# Mutations at the interface of a nanobody with ribosomal protein uS8

The starting design is a nanobody modelled with all three complementarity-determining regions (CDRs) against the strands and loops of its target, small ribosomal subunit protein uS8 from Brucella canis.

Target: MSVSDPLGDMLTRIRNAVGRKKTKVSTPASKLRARVLDVLQAEGYIRGYTQSEFENGKAEIEIELKYYEGVPVIREITRVSKPGRRVYVSVKSIPQVANGLGISILSTPKGVMADHEAREQNVGGELLCRIF

Starting design: EVQLVESGGGVVQPGGSLRLSCAASGSISSILFMYWYRQAAGIERELIATITESGLSNYVDSVKGRFTISRDNSENTMYLQMNSLRAEDTGLYYCAADILRGNILNLYWGQGTLVTVSS

Folding the sequences together gives this model.
Amino acid sequence: MSVSDPLGDMLTRIRNAVGRKKTKVSTPASKLRARVLDVLQAEGYIRGYTQSEFENGKAEIEIELKYYEGVPVIREITRVSKPGRRVYVSVKSIPQVANGLGISILSTPKGVMADHEAREQNVGGELLCRIF
Amino acid sequence: EVQLVESGGGVVQPGGSLRLSCAASGSISSILFMYWYRQAAGIERELIATITESGLSNYVDSVKGRFTISRDNSENTMYLQMNSLRAEDTGLYYCAADILRGNILNLYWGQGTLVTVSS
Repeated sequence: MSVSDPLGDMLTRIRNAVGRKKTKVSTPASKLRARVLDVLQAEGYIRGYTQSEFENGKAEIEIELKYYEGVPVIREITRVSKPGRRVYVSVKSIPQVANGLGISILSTPKGVMADHEAREQNVGGELLCRIF
Repeated sequence: EVQLVESGGGVVQPGGSLRLSCAASGSISSILFMYWYRQAAGIERELIATITESGLSNYVDSVKGRFTISRDNSENTMYLQMNSLRAEDTGLYYCAADILRGNILNLYWGQGTLVTVSS
């Protein structure tokens, strides 16, 4: 109950860590968090992440943040759909952030993917977040 | 109903300046990103500038340093200041915006405003 939006919490931790120029940031593990991080890594916004399980059975993710010439690669990260207010988009209305100017990440029936992948696969879904 | 309307297009000599506007009206919960696209005759429409709801902007290389995108969230209006215009900047300029109505986000387009840079 203390974290009503686990994905939003992770994105906030990334945002804060980037603002403080940290190289790494930790967050609790979850499938949704990992799927979003897979997209971020594939799109070049983070270096990667690792998942570890501790003795108490809890799993955590450590995210390796990415910088180019001292400037964070993630300049802005915005949670769009929230547990209290879900936001959806059809395939023809997927926001166009295209061509190195940012991405949207969607949860679709075919998986969690970037906007250009969702468009290619002709699916819409829940708009999780946008990265600039 | 949501409507985006561009204005400010016209004929200008090379090296000149124009300021385009895009006003959004209708039943709008919020506007996320806003965009400028342009389309020269016989060419695919290309994205040239993006601005986030917080005012962070990005540009394609061909306009970087010459064009400035800005927005006024209180008026639901976006601007494109175009300086040092070149013949290759001639085309139809469209605004677009990600607009939330209730819980559905859609991409809306304007009708376009023509910019002609005489050579």

In the binder's CDR1, Phe33 lies against target Arg130 and Phe132, and Tyr35 hydrogen-bonds to that arginine. CDR2 meets target Arg75, Glu76 and Phe132. CDR3 pairs with the backbone of target Tyr88, and its Asp98 forms a salt bridge with target Arg130.

All structures and outcomes come from computation, not experiment. Numbering is sequential along each chain, and mutated residues always belong to the binder. Each variant is built on and compared with the reference, the best design so far.

## The CDR2 and CDR3 contacts

The first variant has arginine in place of Asn103, a backbone partner of target Tyr88. Predicted binding is essentially unchanged, so the reference stands. Arginine keeps the pairing and reaches target Gly84 and Arg85, without evident benefit.

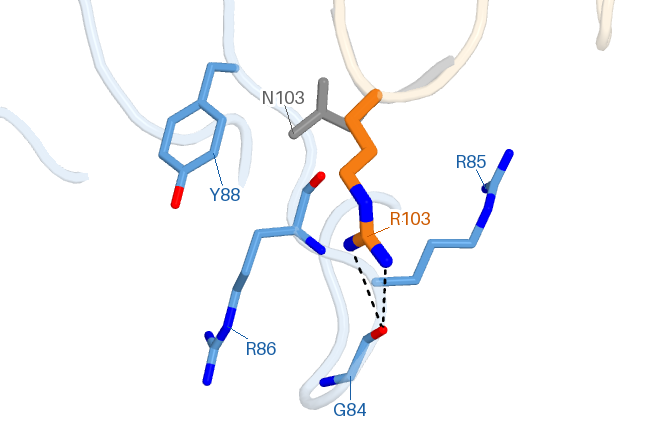
Arginine (orange) in place of Asn103 (gray), with target Gly84, Arg85, Arg86 and Tyr88 (blue). The close-ups each come from a single predicted structure, whose polar contacts are dashed; the text counts only contacts that most of the models share.

Threonine in place of Ser57, isoleucine in place of Asn58 and serine in place of Asn106 alter two hydrogen-bond partners of target Arg75 and one of target Ser93. Predicted binding stays level. The pose shifts and those bonds disappear, perhaps offset by a new one from binder Ser30 to target Arg85.

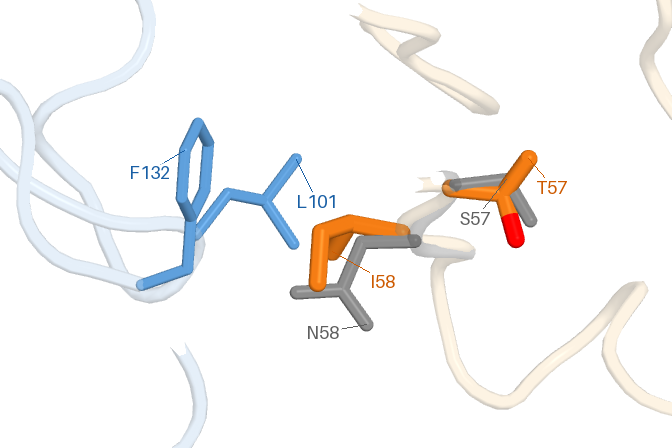
Isoleucine in place of Asn58 and threonine in place of Ser57, with target Leu101 and Phe132 and the old binder overlaid on the new pose.

Lysine in place of Leu56, which rests on target Arg75 and Phe132, accompanies glutamine in place of Asn103, beside target Tyr88. The pair is predicted to strengthen binding and enters the reference. Lysine only grazes target Glu76, glutamine adds packing against the tyrosine, and binder Glu53 gains a salt bridge to target Arg85. Either mutation could be responsible.

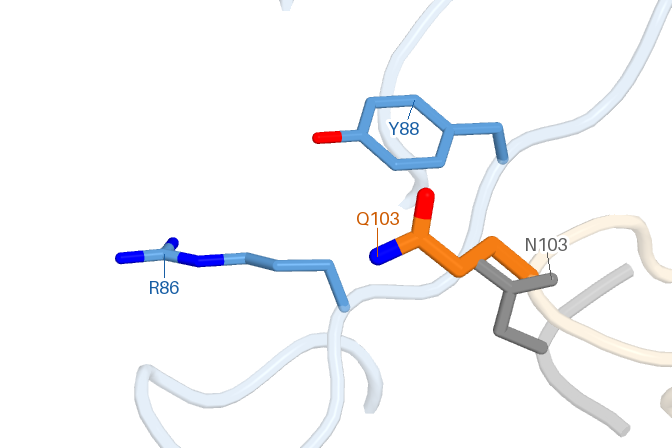
Glutamine in place of Asn103, with target Arg86 and Tyr88.

The next variant has alanine in place of both Ser30, which bonds to target Arg85, and Ser57, now without a stable contact, plus asparagine in place of Gln103, against target Tyr88. Computed binding scarcely moves. Position 30 loses its hydrogen bond, while asparagine preserves both pairing and packing.

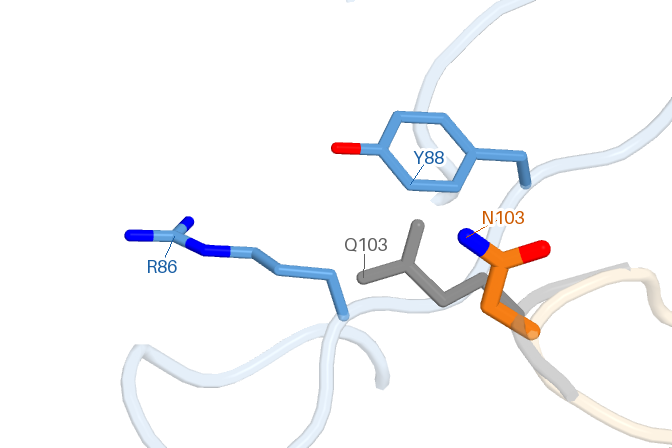
Asparagine in place of Gln103, with target Arg86 and Tyr88.

## Around target Arg85, Val87 and Arg130

Glutamate in place of Leu32, tyrosine in place of Phe33 and aspartate in place of Asn106 change the respective partners of target Val87, of target Val80 and Arg130, and of target Ser93. The combination is predicted to weaken binding greatly. No reliable pose emerges, so a penalty for polar groups on nonpolar surface is only a possibility.

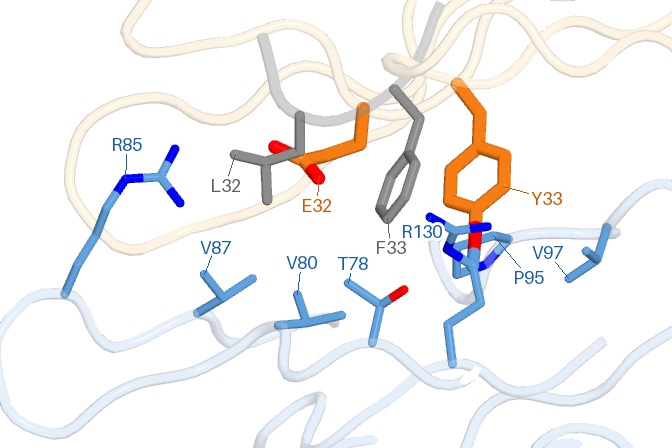
Tyrosine in place of Phe33 and glutamate in place of Leu32, with target Thr78, Val80, Arg85, Val87, Pro95, Val97 and Arg130.

Threonine in place of Asp98 changes the residue that touches target Pro95 and pairs with target Arg130. This mutation alone is predicted to weaken binding sharply. The proline contact survives, but the salt bridge goes and the binder shifts, suggesting that the charge pair anchors the pose.

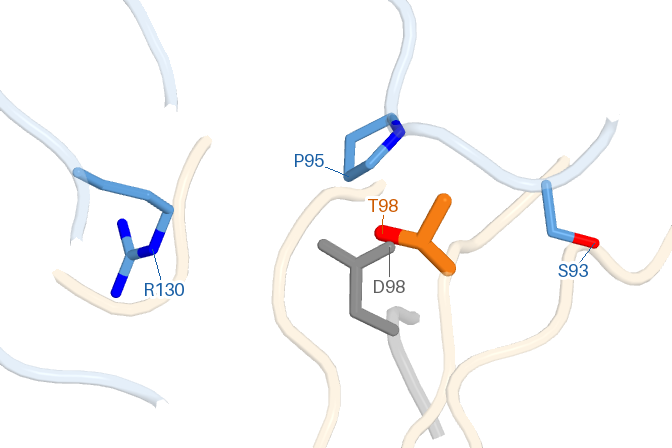
Threonine in place of Asp98, with target Ser93, Pro95 and Arg130.

Alanine in place of both Ser30 and Ser57 returns, now with glutamine in place of CDR3's Arg101. Of these, only Ser30 has a stable partner, target Arg85. The variant is predicted to strengthen binding slightly and becomes the reference. No new contact explains the gain, though shedding a positive charge may suit this arginine-rich surface.

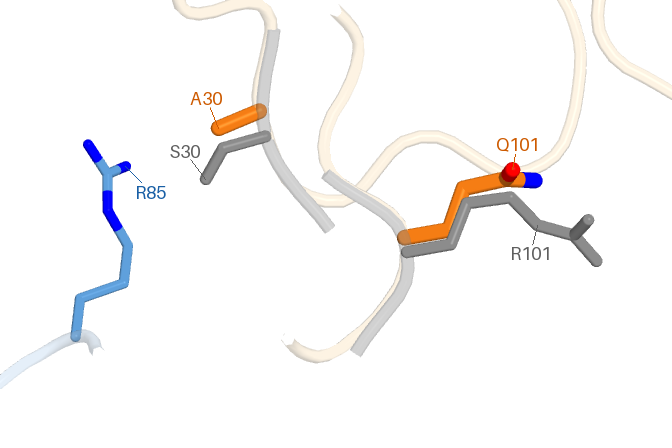
Alanine in place of Ser30 and glutamine in place of Arg101, with target Arg85.

Glutamine in place of Glu53, valine in place of Asp98 and tryptophan in place of Gln103 alter the partners of target Arg85, Arg130 and Tyr88, respectively. Much weaker binding is predicted, and the binder cannot be placed with confidence. Removing both salt-bridging acids is a plausible cause, although the bulky tryptophan may contribute.

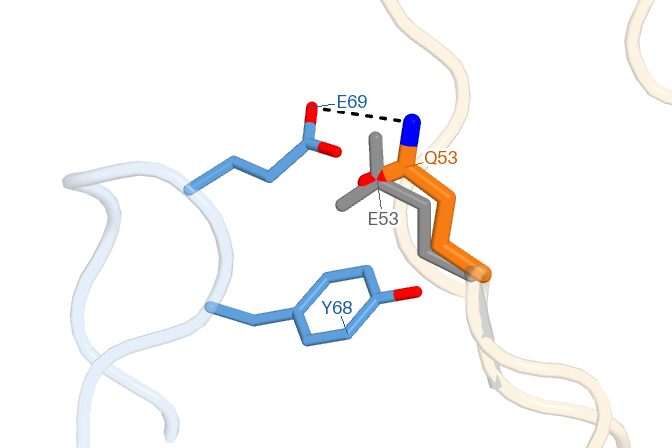
Glutamine in place of Glu53, with target Tyr68 and Glu69 and the old binder overlaid on the new pose.

Another variant has tyrosine in place of both Leu32, which contacts target Val87, and Thr52, which brushes target Thr78. It is predicted to weaken binding substantially. Tyr32 covers target Val80 and Val87, and Tyr52 meets target Glu76 and Phe132, but binder Glu53 loses its salt bridge and CDR3 loses contacts with target Arg85 and Val89. The larger rings may fit at the expense of other interactions.

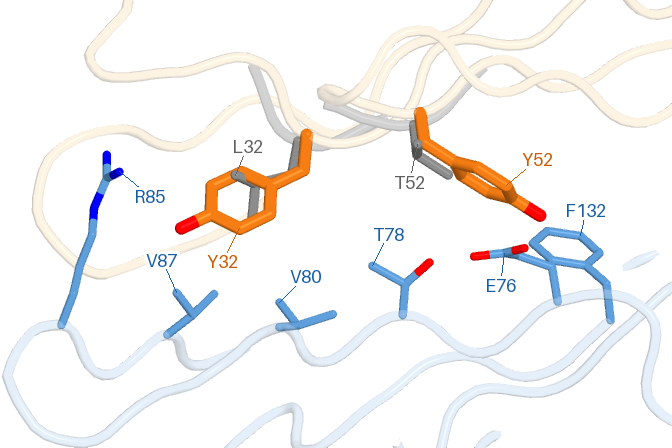
Tyrosine in place of Leu32 and Thr52, with target Glu76, Thr78, Val80, Arg85, Val87 and Phe132.

Glutamine in place of Ala30, which skims target Arg85, comes with phenylalanine in place of Leu105, which lies on target Val87 and Val89 and pairs with the intervening backbone. Predicted binding falls steeply, leaving no dependable pose. The ring may crowd the target strand, but its effect is not isolated.

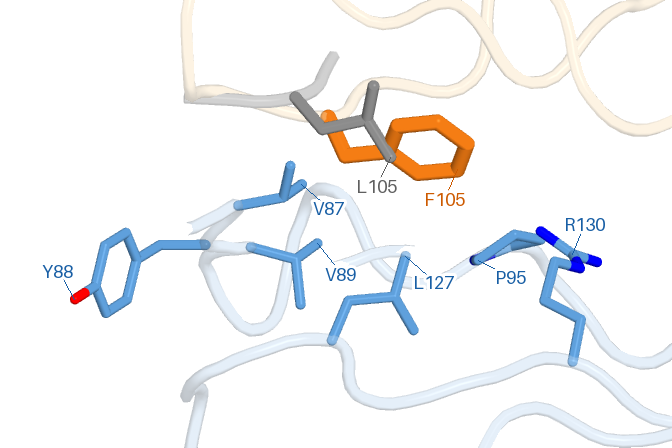
Phenylalanine in place of Leu105, with target Val87, Tyr88, Val89, Pro95, Leu127 and Arg130.

## Target Phe132 and the CDR1 face

Isoleucine in place of Asn58, which touches target Phe132, now appears alone. It is predicted to strengthen binding and is carried forward. Isoleucine keeps that contact, and binder Phe33 and Thr50 join it, probably consolidating a hydrophobic cluster. Its earlier appearance in a neutral combination suggests that context matters.

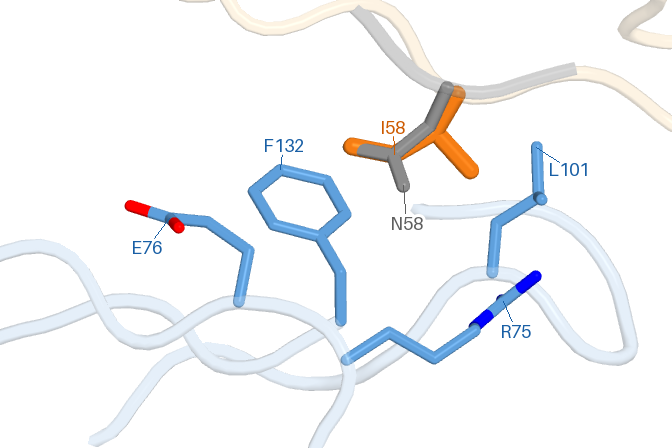
Isoleucine in place of Asn58, with target Arg75, Glu76, Leu101 and Phe132.

Tyrosine in place of Phe33, which now spans target Val80, Arg130 and Phe132, is combined with valine in place of Gln103, against target Tyr88. Together they are predicted to weaken binding. Valine retains glutamine's contacts, whereas tyrosine keeps only the arginine, making position 33 the likelier cause.

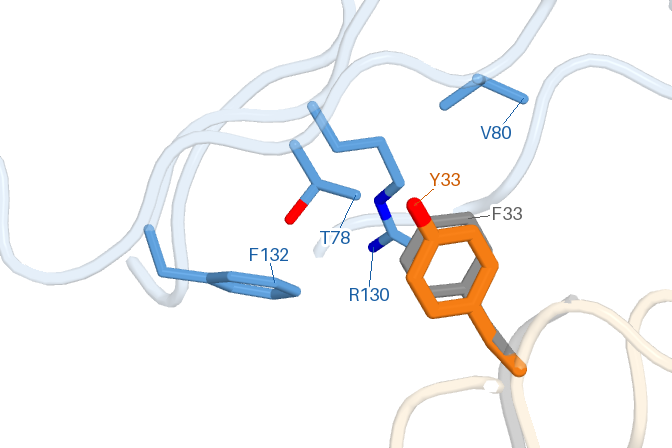
Tyrosine in place of Phe33, with target Thr78, Val80, Arg130 and Phe132.

Glutamate in place of Phe33 puts an acid at that same site and is predicted to weaken binding. It touches target Arg130 without forming a salt bridge, the pose moves, and binder Tyr35 loses its hydrogen bond. Opposite charge apparently cannot replace nonpolar packing here.

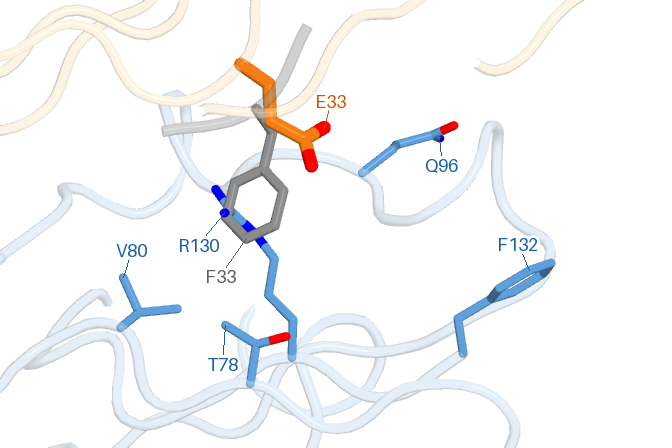
Glutamate in place of Phe33, with target Thr78, Val80, Gln96, Arg130 and Phe132.

With aspartate in place of Ala30, at the edge of target Arg85, predicted binding is about the same. A salt bridge to that arginine forms, but may only repay the cost of desolvating the charges.

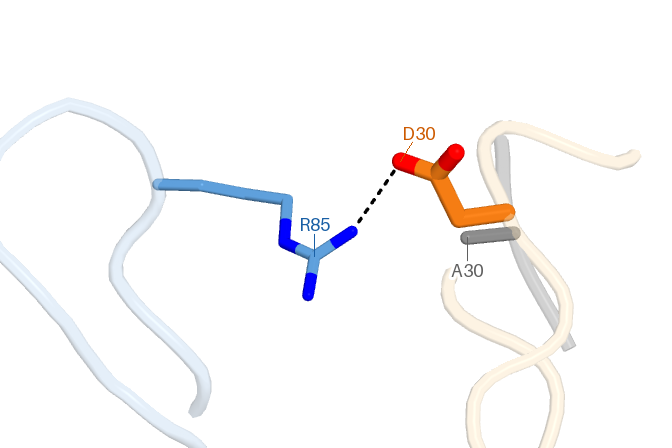
Aspartate in place of Ala30, with target Arg85.

Aspartate in place of Ala30 recurs with methionine in place of Phe33 and valine in place of Leu100. The phenylalanine contacts target Val80, Arg130 and Phe132, and the leucine target Arg85 and Val87. The predicted effect is neutral. In a shifted pose, methionine keeps target Arg130 and valine keeps target Val87, while binder Leu32 moves onto target Val80, possibly compensating for lost packing.

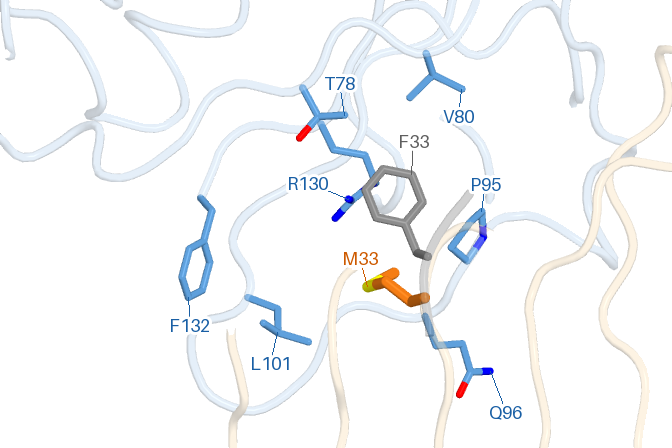
Methionine in place of Phe33, with target Thr78, Val80, Pro95, Gln96, Leu101, Arg130 and Phe132.

Tyrosine in place of Phe33, on its own, adds a hydroxyl to the ring lying against target Val80, Arg130 and Phe132. This is predicted to weaken binding. Again only the arginine contact remains, suggesting that the site accommodates the hydroxyl poorly. A new salt bridge from binder Lys56 to target Glu76 does not make up the difference.

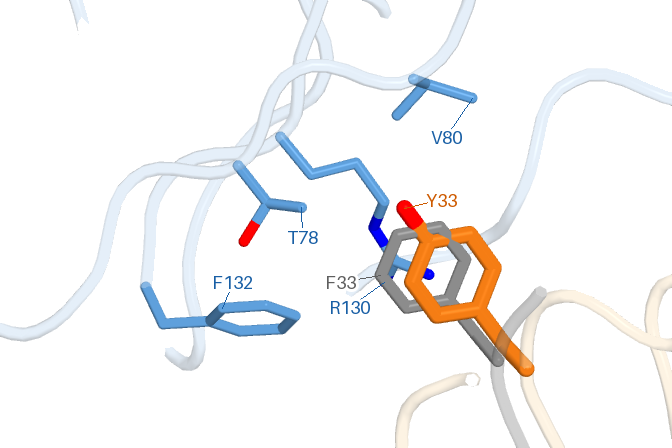
Tyrosine in place of Phe33, with target Thr78, Val80, Arg130 and Phe132.

Valine in place of Leu32, aspartate in place of Phe33 and arginine in place of Gln103 alter the CDR1 contacts with target Val80, Val87, Arg130 and Phe132, and a CDR3 partner of target Tyr88. The variant is predicted to weaken binding severely. Aspartate forms a salt bridge with target Arg130 and the new arginine adds contact with target Arg86, but the pose shifts. Lost hydrophobic packing in CDR1 probably outweighs these gains.

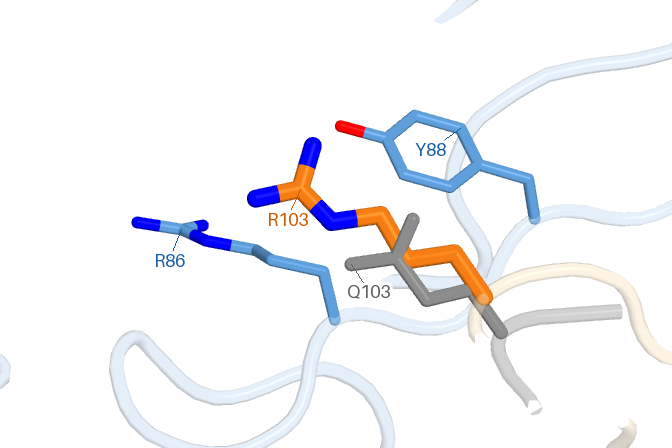
Arginine in place of Gln103, with target Arg86 and Tyr88.

## The whole interface

The best design carries Ala30, Lys56, Ala57, Ile58, Gln101 and Gln103. It is predicted to bind far more strongly than the starting design, although confidence in its modelled interface is moderate.

Final design: EVQLVESGGGVVQPGGSLRLSCAASGSISAILFMYWYRQAAGIERELIATITESGKAIYVDSVKGRFTISRDNSENTMYLQMNSLRAEDTGLYYCAADILQGQILNLYWGQGTLVTVSS

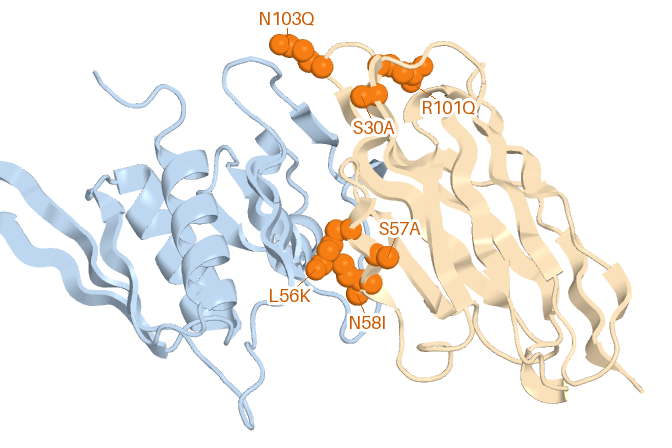
The final complex, with the target pale blue, the binder pale orange and side chains that differ from the start as orange spheres.

The predictions favor a binder that holds target Arg130 with Asp98, Tyr35 and Phe33, and covers target Phe132 with nonpolar side chains such as Ile58. Binder position 33 prefers phenylalanine, with methionine tolerated in one combination. The backbone pairing of CDR3 with target Tyr88 persists with several side chains at binder position 103. Retaining the binder's aliphatic Leu32 and Leu105 and acidic Glu53 also appears favorable, though that evidence comes from combined mutations. The predictions disfavor removing the charge at binder position 98, placing tyrosine or an acid at 33, and introducing bulky rings at 32 and 52 together. Extra peripheral salt bridges bring little computed benefit.